Substitutions in a minibinder against a bacterial DUF7793 protein

The target is a bacterial DUF7793 domain-containing protein, or possibly one domain of it. Its site combines a largely hydrophobic helical surface with neighbouring strands, loops and arginines. All structures and binding outcomes here are computed, not measured.

Target sequence: MENEQTSRVAKLWLGDDGIVRIIHVLGAEVTLEDAQETMAGYLKINQGKRRPLFIDTKTMKSMSRETRQYYAGAEAAKVASAAAIIIGTPVSRVLGNFYLGLSNPHLPSRLFSSGDEALEWLKGYLE

Starting binder, 68 residues: SAVREAMEDALDYLLFPPSPPISVLERVLRRLEDALEYSDPADYSPYGDLAELIDVMRERIAEEKAKQ

Predicted complex (target, then binder):
Amino acid sequence: MENEQTSRVAKLWLGDDGIVRIIHVLGAEVTLEDAQETMAGYLKINQGKRRPLFIDTKTMKSMSRETRQYYAGAEAAKVASAAAIIIGTPVSRVLGNFYLGLSNPHLPSRLFSSGDEALEWLKGYLE
Amino acid sequence: SAVREAMEDALDYLLFPPSPPISVLERVLRRLEDALEYSDPADYSPYGDLAELIDVMRERIAEEKAKQ
């Protein structure tokens, strides 16, 4: 069974817990087209289910606002049940609130500094 | 809106790479300070406490200056 995929900017796999991991290549400069390719790879391994996404961005060099909005947008909401974005910067209450208010995500979406906390949160979105 | 763009720029620079030069952070800070003083609160209050965001930006700028 196909459980892994690679895009130009990321490695993806379906974990035993039903959560898909998307881990960015070190130094990746991620464009919208890259995110679209990565989600096409996700569709090859999700086994026809809307899966929670663990999107690790700690190793990348950059990702545009448009690309981040894509992962929180209507197209992602059609095929995924939630998105946790793991970042290298502490997520204070203030920044988390502004992120949610301004991004207005189409699916449950949250920033995390800790991958373990992100995985715990994503368990609530297994379908 | 110019107020919304300033808040979005602040989030981008505070949370996501790449880290901008201090001068860019300072320009965004001034845009936020102007918004707090001169804009209709309805332009920013639905998203969060703008004064607190300004404080976070000030701390980040102080941290970056301490590295020089």
């Amino acid at each position: 069974m196909e459980n892994e995929q690679t895009s130009r900017v990321a490695k993806l796999w379906l974990g035993d817990d039903g959560i898909v991991r998307i881990i960015h290549v070190l130094g990746a400069e991620v464009t919208l087209e890259d995110a679209q390719e990565t989600m096409a790879g996700y569709l090859k391994i999700n086994q026809g289910k809307r899966r929670p996404l663990f999107i690790d961005t700690k190793t990348m060099k950059s990702m545009s606002r448009e690309t981040r909005q894509y992962y929180a947008g209507a197209e992602a909401a059609k095929v995924a049940s939630a998105a946790a974005i793991i970042i290298g910067t502490p997520v204070s209450r203030v920044l988390g609130n502004f992120y949610l208010g301004l991004s207005n995500p189409h699916l449950p979406s949250r920033l995390f500094s800790s991958g373990d906390e992100a995985l715990e949160w994503l368990k609530g979105y297994l379908e | 809106s110019a107020v919304r763009e300033a808040m979005e720029d602040a989030l981008d620079y505070l949370l996501f790479p790449p880290s901008p030069p201090i001068s860019v952070l300072e320009r965004v800070l001034r845009r936020l300070e102007d918004a707090l003083e001169y804009s209709d609160p309805a332009d920013y209050s639905p998203y969060g406490d703008l004064a607190e965001l300004i404080d976070v930006m000030r701390e980040r700028i102080a941290e970056e200056k301490a590295k020089q």

Initially, the binder's first helix lies against target Leu95, Phe98, Tyr99 and Leu102 and forms salt bridges with target Arg65 and Arg68. The following loop reaches target Met60 to Ser62, while the third and fourth helices meet the target around Phe98. Each step alters the parent sequence, the best design so far. Residues numbered below 60 in this text belong to the binder, and the rest to the target.

1. Relative to the starting design, E8R with L11I is predicted to strengthen the interaction. Arg8 still rests against target Arg65 and Leu102 but gives up glutamate's salt bridge. Ile11 retains target Leu95, Phe98 and Tyr99 and releases Leu102. Binder Phe16 gains Tyr99, while Arg4 loses its hydrogen bond to the Leu102 backbone. These contacts do not readily explain the gain. This variant becomes the parent sequence.

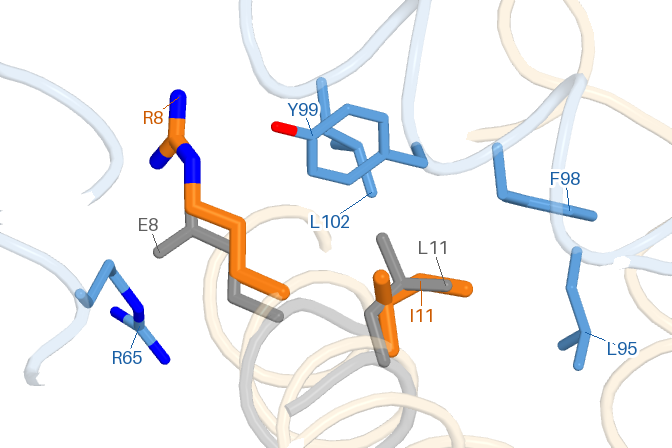
L11I and E8R beside target Arg65, Leu95, Phe98, Tyr99 and Leu102, with old side chains gray, new ones orange and target residues blue. The close-ups each come from a single predicted structure, whose polar contacts are dashed; the discussion ignores those that don't recur across predictions.

2. For L15I with Y47R, the prediction is far poorer binding. No reliable complex emerges. In the parent sequence, Leu15 touches target Ile87 and Leu95, and Tyr47 covers Phe98, Gly101 and Leu102. A charged arginine probably suits that nonpolar patch poorly, though Ile15 may contribute.

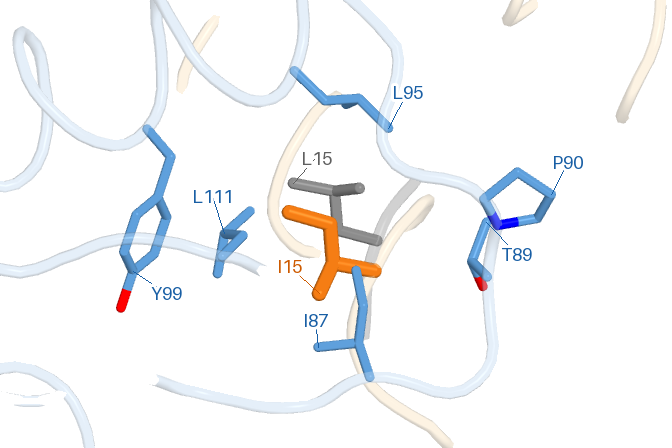
L15I near target Ile87, Thr89, Leu95 and Tyr99.

3. If the binder acquires P17N and L53M, the complex is expected to be less stable. Pro17 lies against target Lys61, whereas Asn17 finds no lasting partner. Met53 preserves leucine's contact with target Phe98, so the loop substitution, which may also add flexibility, is the likelier cause.

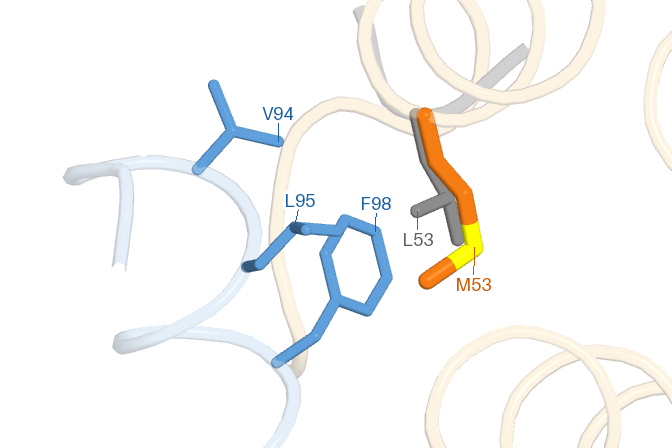
L53M near target Val94, Leu95 and Phe98.

4. Predicted binding by the Y47F, E52V variant resembles that of the parent sequence, which is retained. Phe47 covers the same target residues as tyrosine, suggesting that the hydroxyl is dispensable. Val52 keeps target Val94 but forfeits the salt bridge to Arg93, and binder Leu14 leaves Leu95, at no evident net cost.

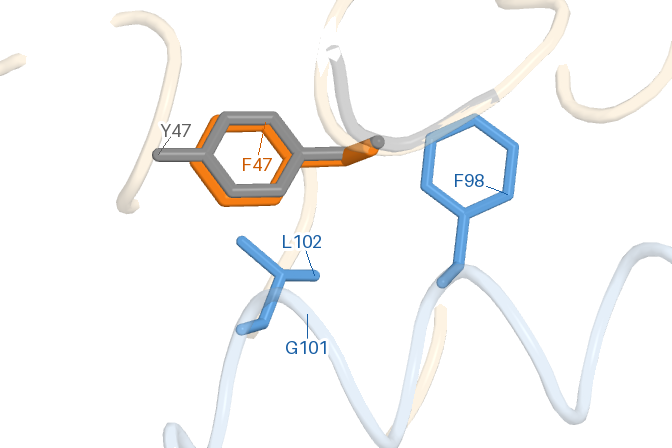
Y47F near target Phe98, Gly101 and Leu102.

5. Relative to the parent sequence, E5D with L15I weakens the modelled interaction. The shorter Asp5 loses the salt bridge to target Arg65. Ile15 adds target Tyr99 and Leu111 but drops the backbone hydrogen bond to Thr89, and neighbouring Phe16 loses Ile87 and Leu111. Even conservative substitutions can apparently disturb the fit.

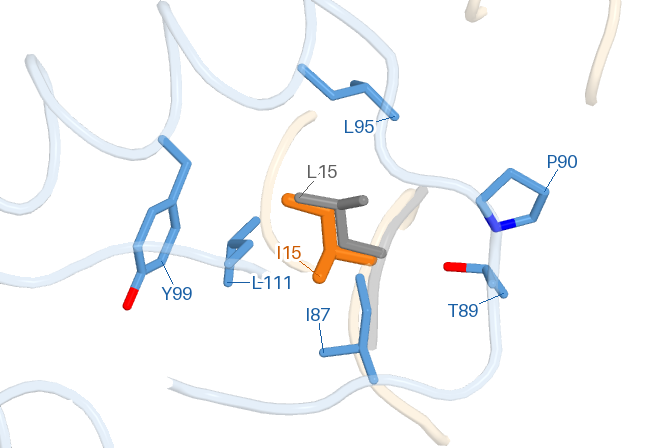
L15I near target Ile87, Leu95, Tyr99 and Leu111.

6. The computed result for P17A with L53A is much poorer binding. The binder cannot be placed with confidence. Alanine probably offers too little surface to replace Pro17 against target Lys61, Leu53 against target Phe98, or both.

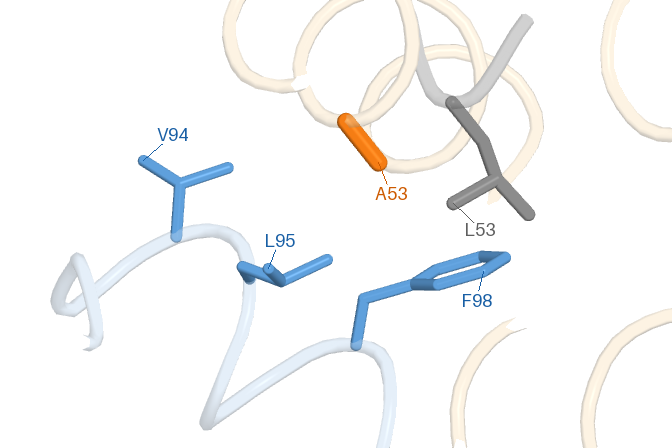
L53A near target Val94, Leu95 and Phe98.

7. With R4Y and L50M, the complex is predicted to be about as stable as before, and neither is kept. Tyr4 lies against target Leu102, as arginine does, and hydrogen-bonds to its backbone. Met50, like leucine, only grazes Phe98. Binder Arg8 sits close to the like-charged target Arg65, perhaps offsetting any benefit.

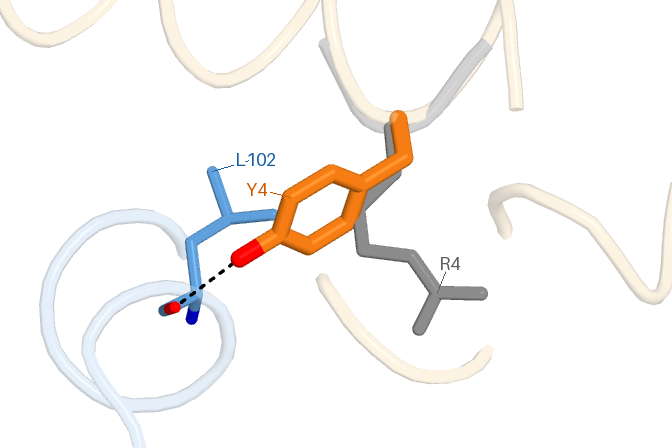
R4Y beside target Leu102.

8. Modelled binding by the R8W, D12Y variant trails that of the parent sequence. Trp8 exchanges target Arg65 for Arg68 and Tyr99, keeping Leu102. Tyr12 contacts Arg68 and hydrogen-bonds to the Met63 backbone, but aspartate's salt bridges to Arg65 and Arg68 disappear. Binder Ile11 and Leu15 also lose contacts. The added aromatic surface seems not to repay these losses.

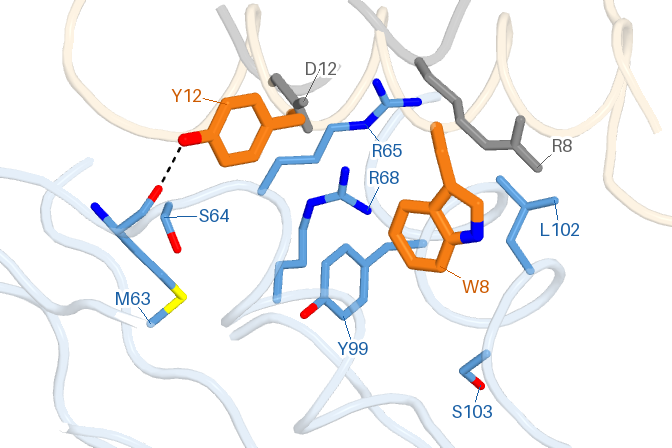
R8W and D12Y near target Met63, Arg65, Arg68, Tyr99 and Leu102.

9. Against the parent sequence, E5D with L53R makes the predicted interaction far weaker. No credible binding arrangement is found. Because E5D also appears in the milder decline of step 5, suspicion falls on Arg53, which puts a charge where leucine meets the ring of target Phe98.

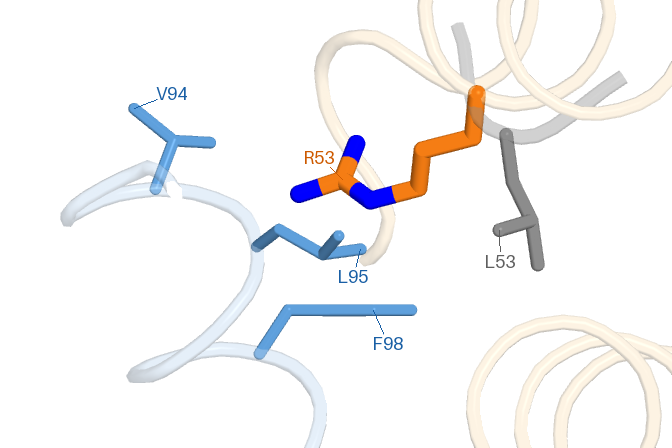
L53R near target Val94, Leu95 and Phe98.

10. For M7F with Y47L, the expected outcome is much poorer binding. Phe7 keeps methionine's contacts with target Phe98 and Leu102, but Leu47 no longer reaches Leu102, and binder Arg4 loses it too. Reduced coverage of Leu102, or crowding by the rigid Phe7, may be responsible.

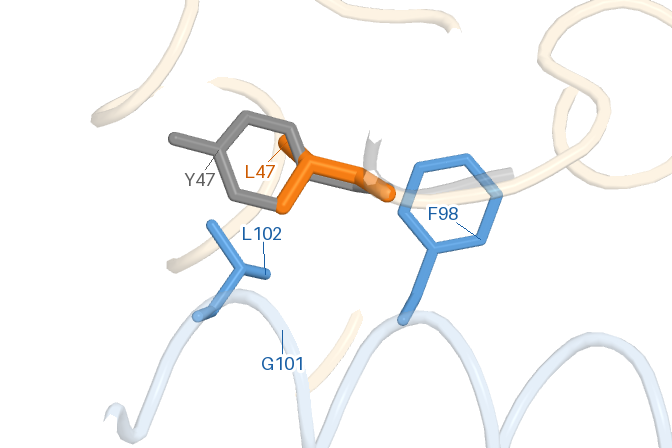
Y47L near target Phe98, Gly101 and Leu102.

11. If the binder takes on R4E and L50V, the modelled complex is far less stable. Glu4 only brushes target Leu102, against which arginine packs, although binder Arg8 gains a hydrogen bond to that residue's backbone. Val50 remains marginal to Phe98. These small contact changes leave the size of the decline unexplained.

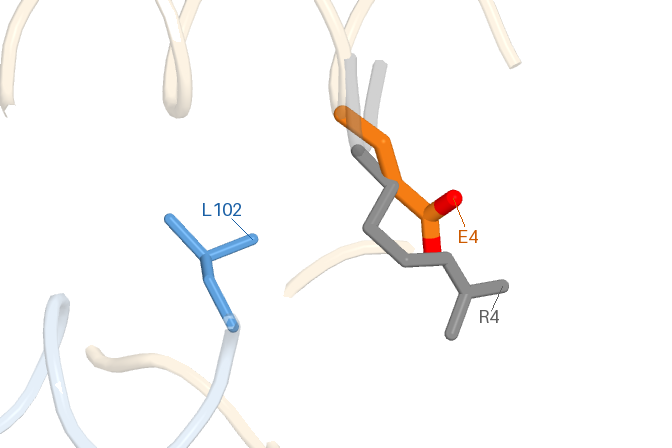
R4E beside target Leu102.

12. Predicted binding by the I11Q, L15E variant falls far behind that of the parent sequence. No dependable complex is obtained. Ile11 and Leu15 together cover target Ile87, Leu95, Phe98 and Tyr99, and burying an amide and a carboxylate there would probably cost considerable hydration.

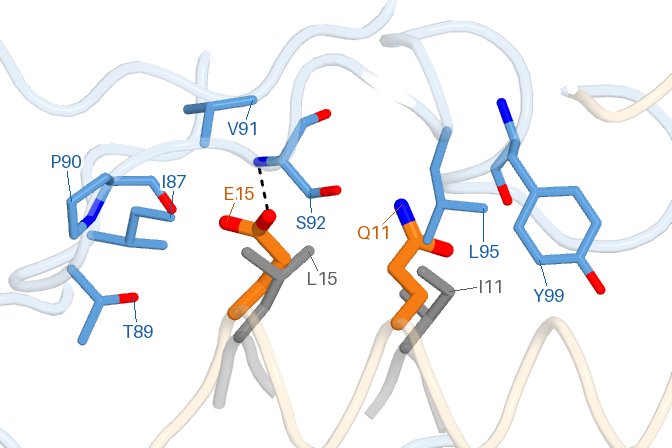
I11Q and L15E near target Ile87, Thr89, Leu95 and Tyr99.

13. Relative to the parent sequence, R8M with P17Y makes the computed interaction neither stronger nor weaker, and is not adopted. Met8 keeps target Arg65 and Leu102, while position 17 moves from Lys61 to Ser62. Binder Ile11 trades Leu95 for Arg68 and Leu102, and Leu15 loses Ile87 and its hydrogen bond to Thr89. Gains and losses appear to balance.

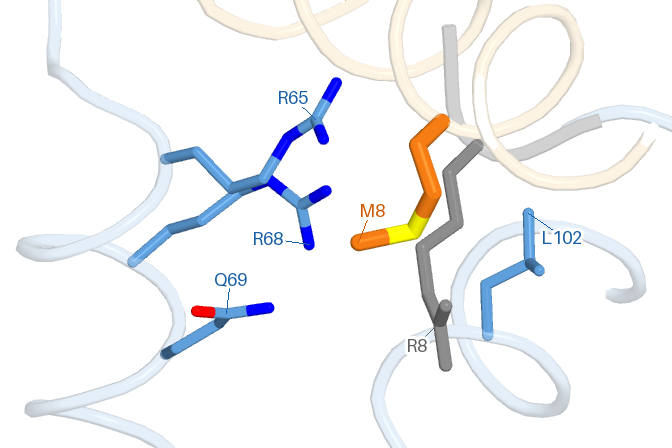
R8M near target Arg65, Arg68 and Leu102.

14. The prediction for R4K with G48T is far poorer binding. Lys4 keeps the positive charge but hardly reaches target Leu102, and Thr48 loses glycine's faint contact with Phe98. Charge alone may be insufficient at position 4, or threonine may strain a binder loop that relies on glycine.

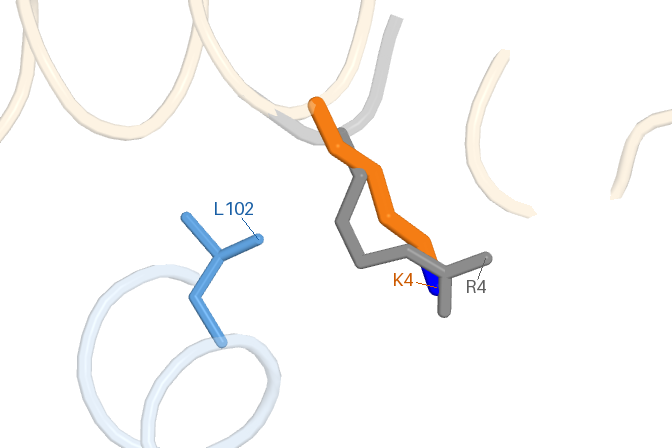
R4K beside target Leu102.

15. With P17A and D49V, the complex is expected to be much less stable. The binder's position becomes uncertain. Asp49 scarcely meets target Phe98, whereas Pro17 contacts Lys61. The similar outcome in step 6 implicates Ala17, although neither step tests it alone.

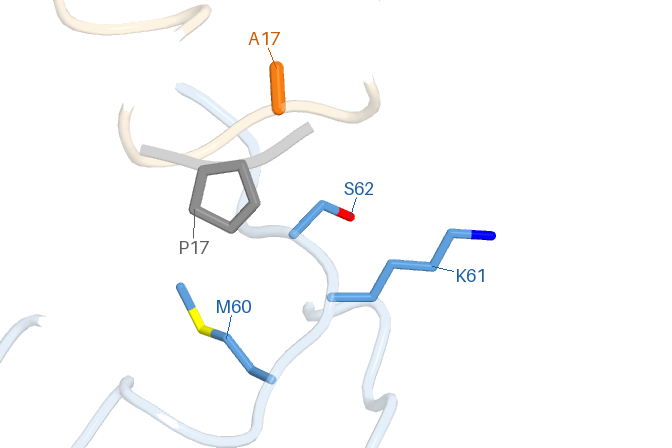
P17A near target Met60, Lys61 and Ser62.

16. Computed binding by the D12Q, Y47V variant lags far behind that of the parent sequence. Neutral Gln12 replaces the salt bridges to target Arg65 and Arg68 with a hydrogen bond to Arg68, and binder Asp9 loses its bridge to Arg65. Val47 touches the same residues as tyrosine, presumably over less area, and Arg4 leaves Leu102. Both lost charge pairing and thinner packing are plausible causes.

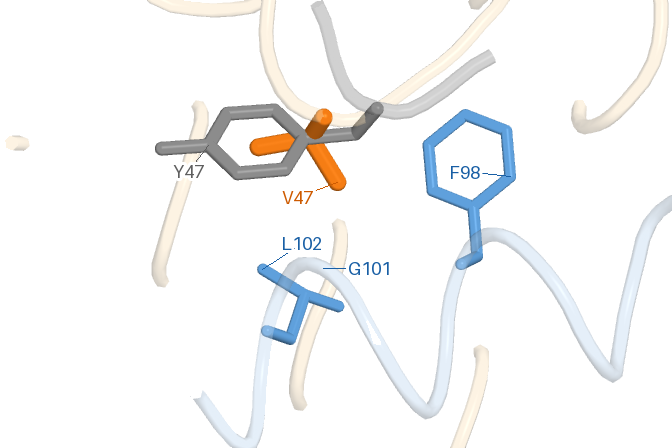
Y47V near target Phe98, Gly101 and Leu102.

17. Relative to the parent sequence, R8E with P17F is predicted to strengthen the interaction. The restored Glu8 keeps target Arg65 and Leu102 and forms a salt bridge with Arg68. Phe17 shifts from Lys61 to Ser62, and binder Arg4 regains its hydrogen bond to the Leu102 backbone. Ile11 and Leu15 rearrange as in step 13, which also has a ring at position 17, so the acid may make the difference, though it is not isolated. This variant becomes the parent sequence.

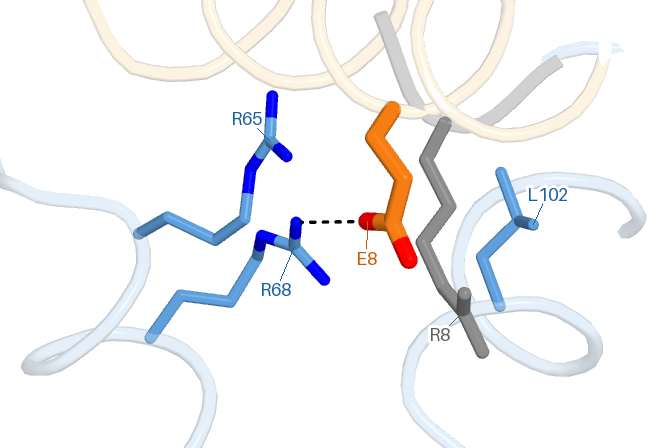
R8E near target Arg65, Arg68 and Leu102.

18. For L14F with L15E, the modelled outcome is much poorer binding. Phe14 loses leucine's contact with target Leu95. Glu15 touches Ile87 and Leu95 and hydrogen-bonds to Thr89, but abandons Tyr99 and Leu111, while binder Ile11 loses Leu102. As in step 12, a carboxylate seems ill suited to this hydrophobic surface.

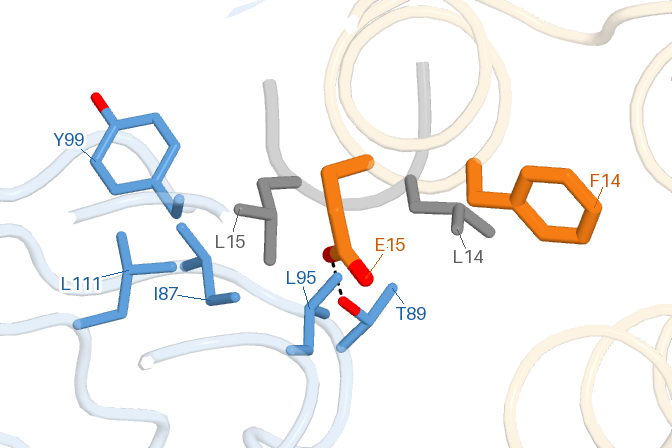
L14F and L15E near target Ile87, Thr89, Leu95, Tyr99 and Leu111.

The best design overall comes from step 17. It differs from the start only by L11I and P17F and is predicted to bind more strongly, with a confidently modelled interface.

Final binder: SAVREAMEDAIDYLLFFPSPPISVLERVLRRLEDALEYSDPADYSPYGDLAELIDVMRERIAEEKAKQ

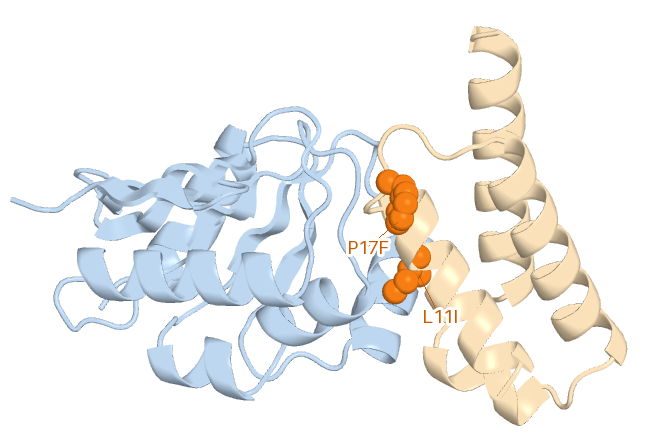
The final complex, with the target pale blue, the binder pale orange and side chains that differ from the start as orange spheres.

The predictions favor a hydrophobic centre flanked by acids, although paired substitutions make each preference an inference. Target Leu95, Phe98, Tyr99 and Leu102 are best served by nonpolar binder residues: Met7, Ile11, Leu14, Leu15 and Leu53, with tyrosine or phenylalanine at 47. Target Arg65 and Arg68 pair with binder Glu5, Glu8, Asp9 and Asp12, whereas the salt bridge from Glu52 appears dispensable. Position 4 suits arginine or tyrosine against target Leu102. In the binder's loop, Phe16 lies against target Met60, Met63, Ile85 and Tyr99, and position 17 accepts proline or an aromatic ring.

The predictions disfavor polar or charged side chains at binder positions 11, 15 and 53, non-aromatic residues at 47, alanine or asparagine at 17, shortening Glu5 and removing the charge of Asp12.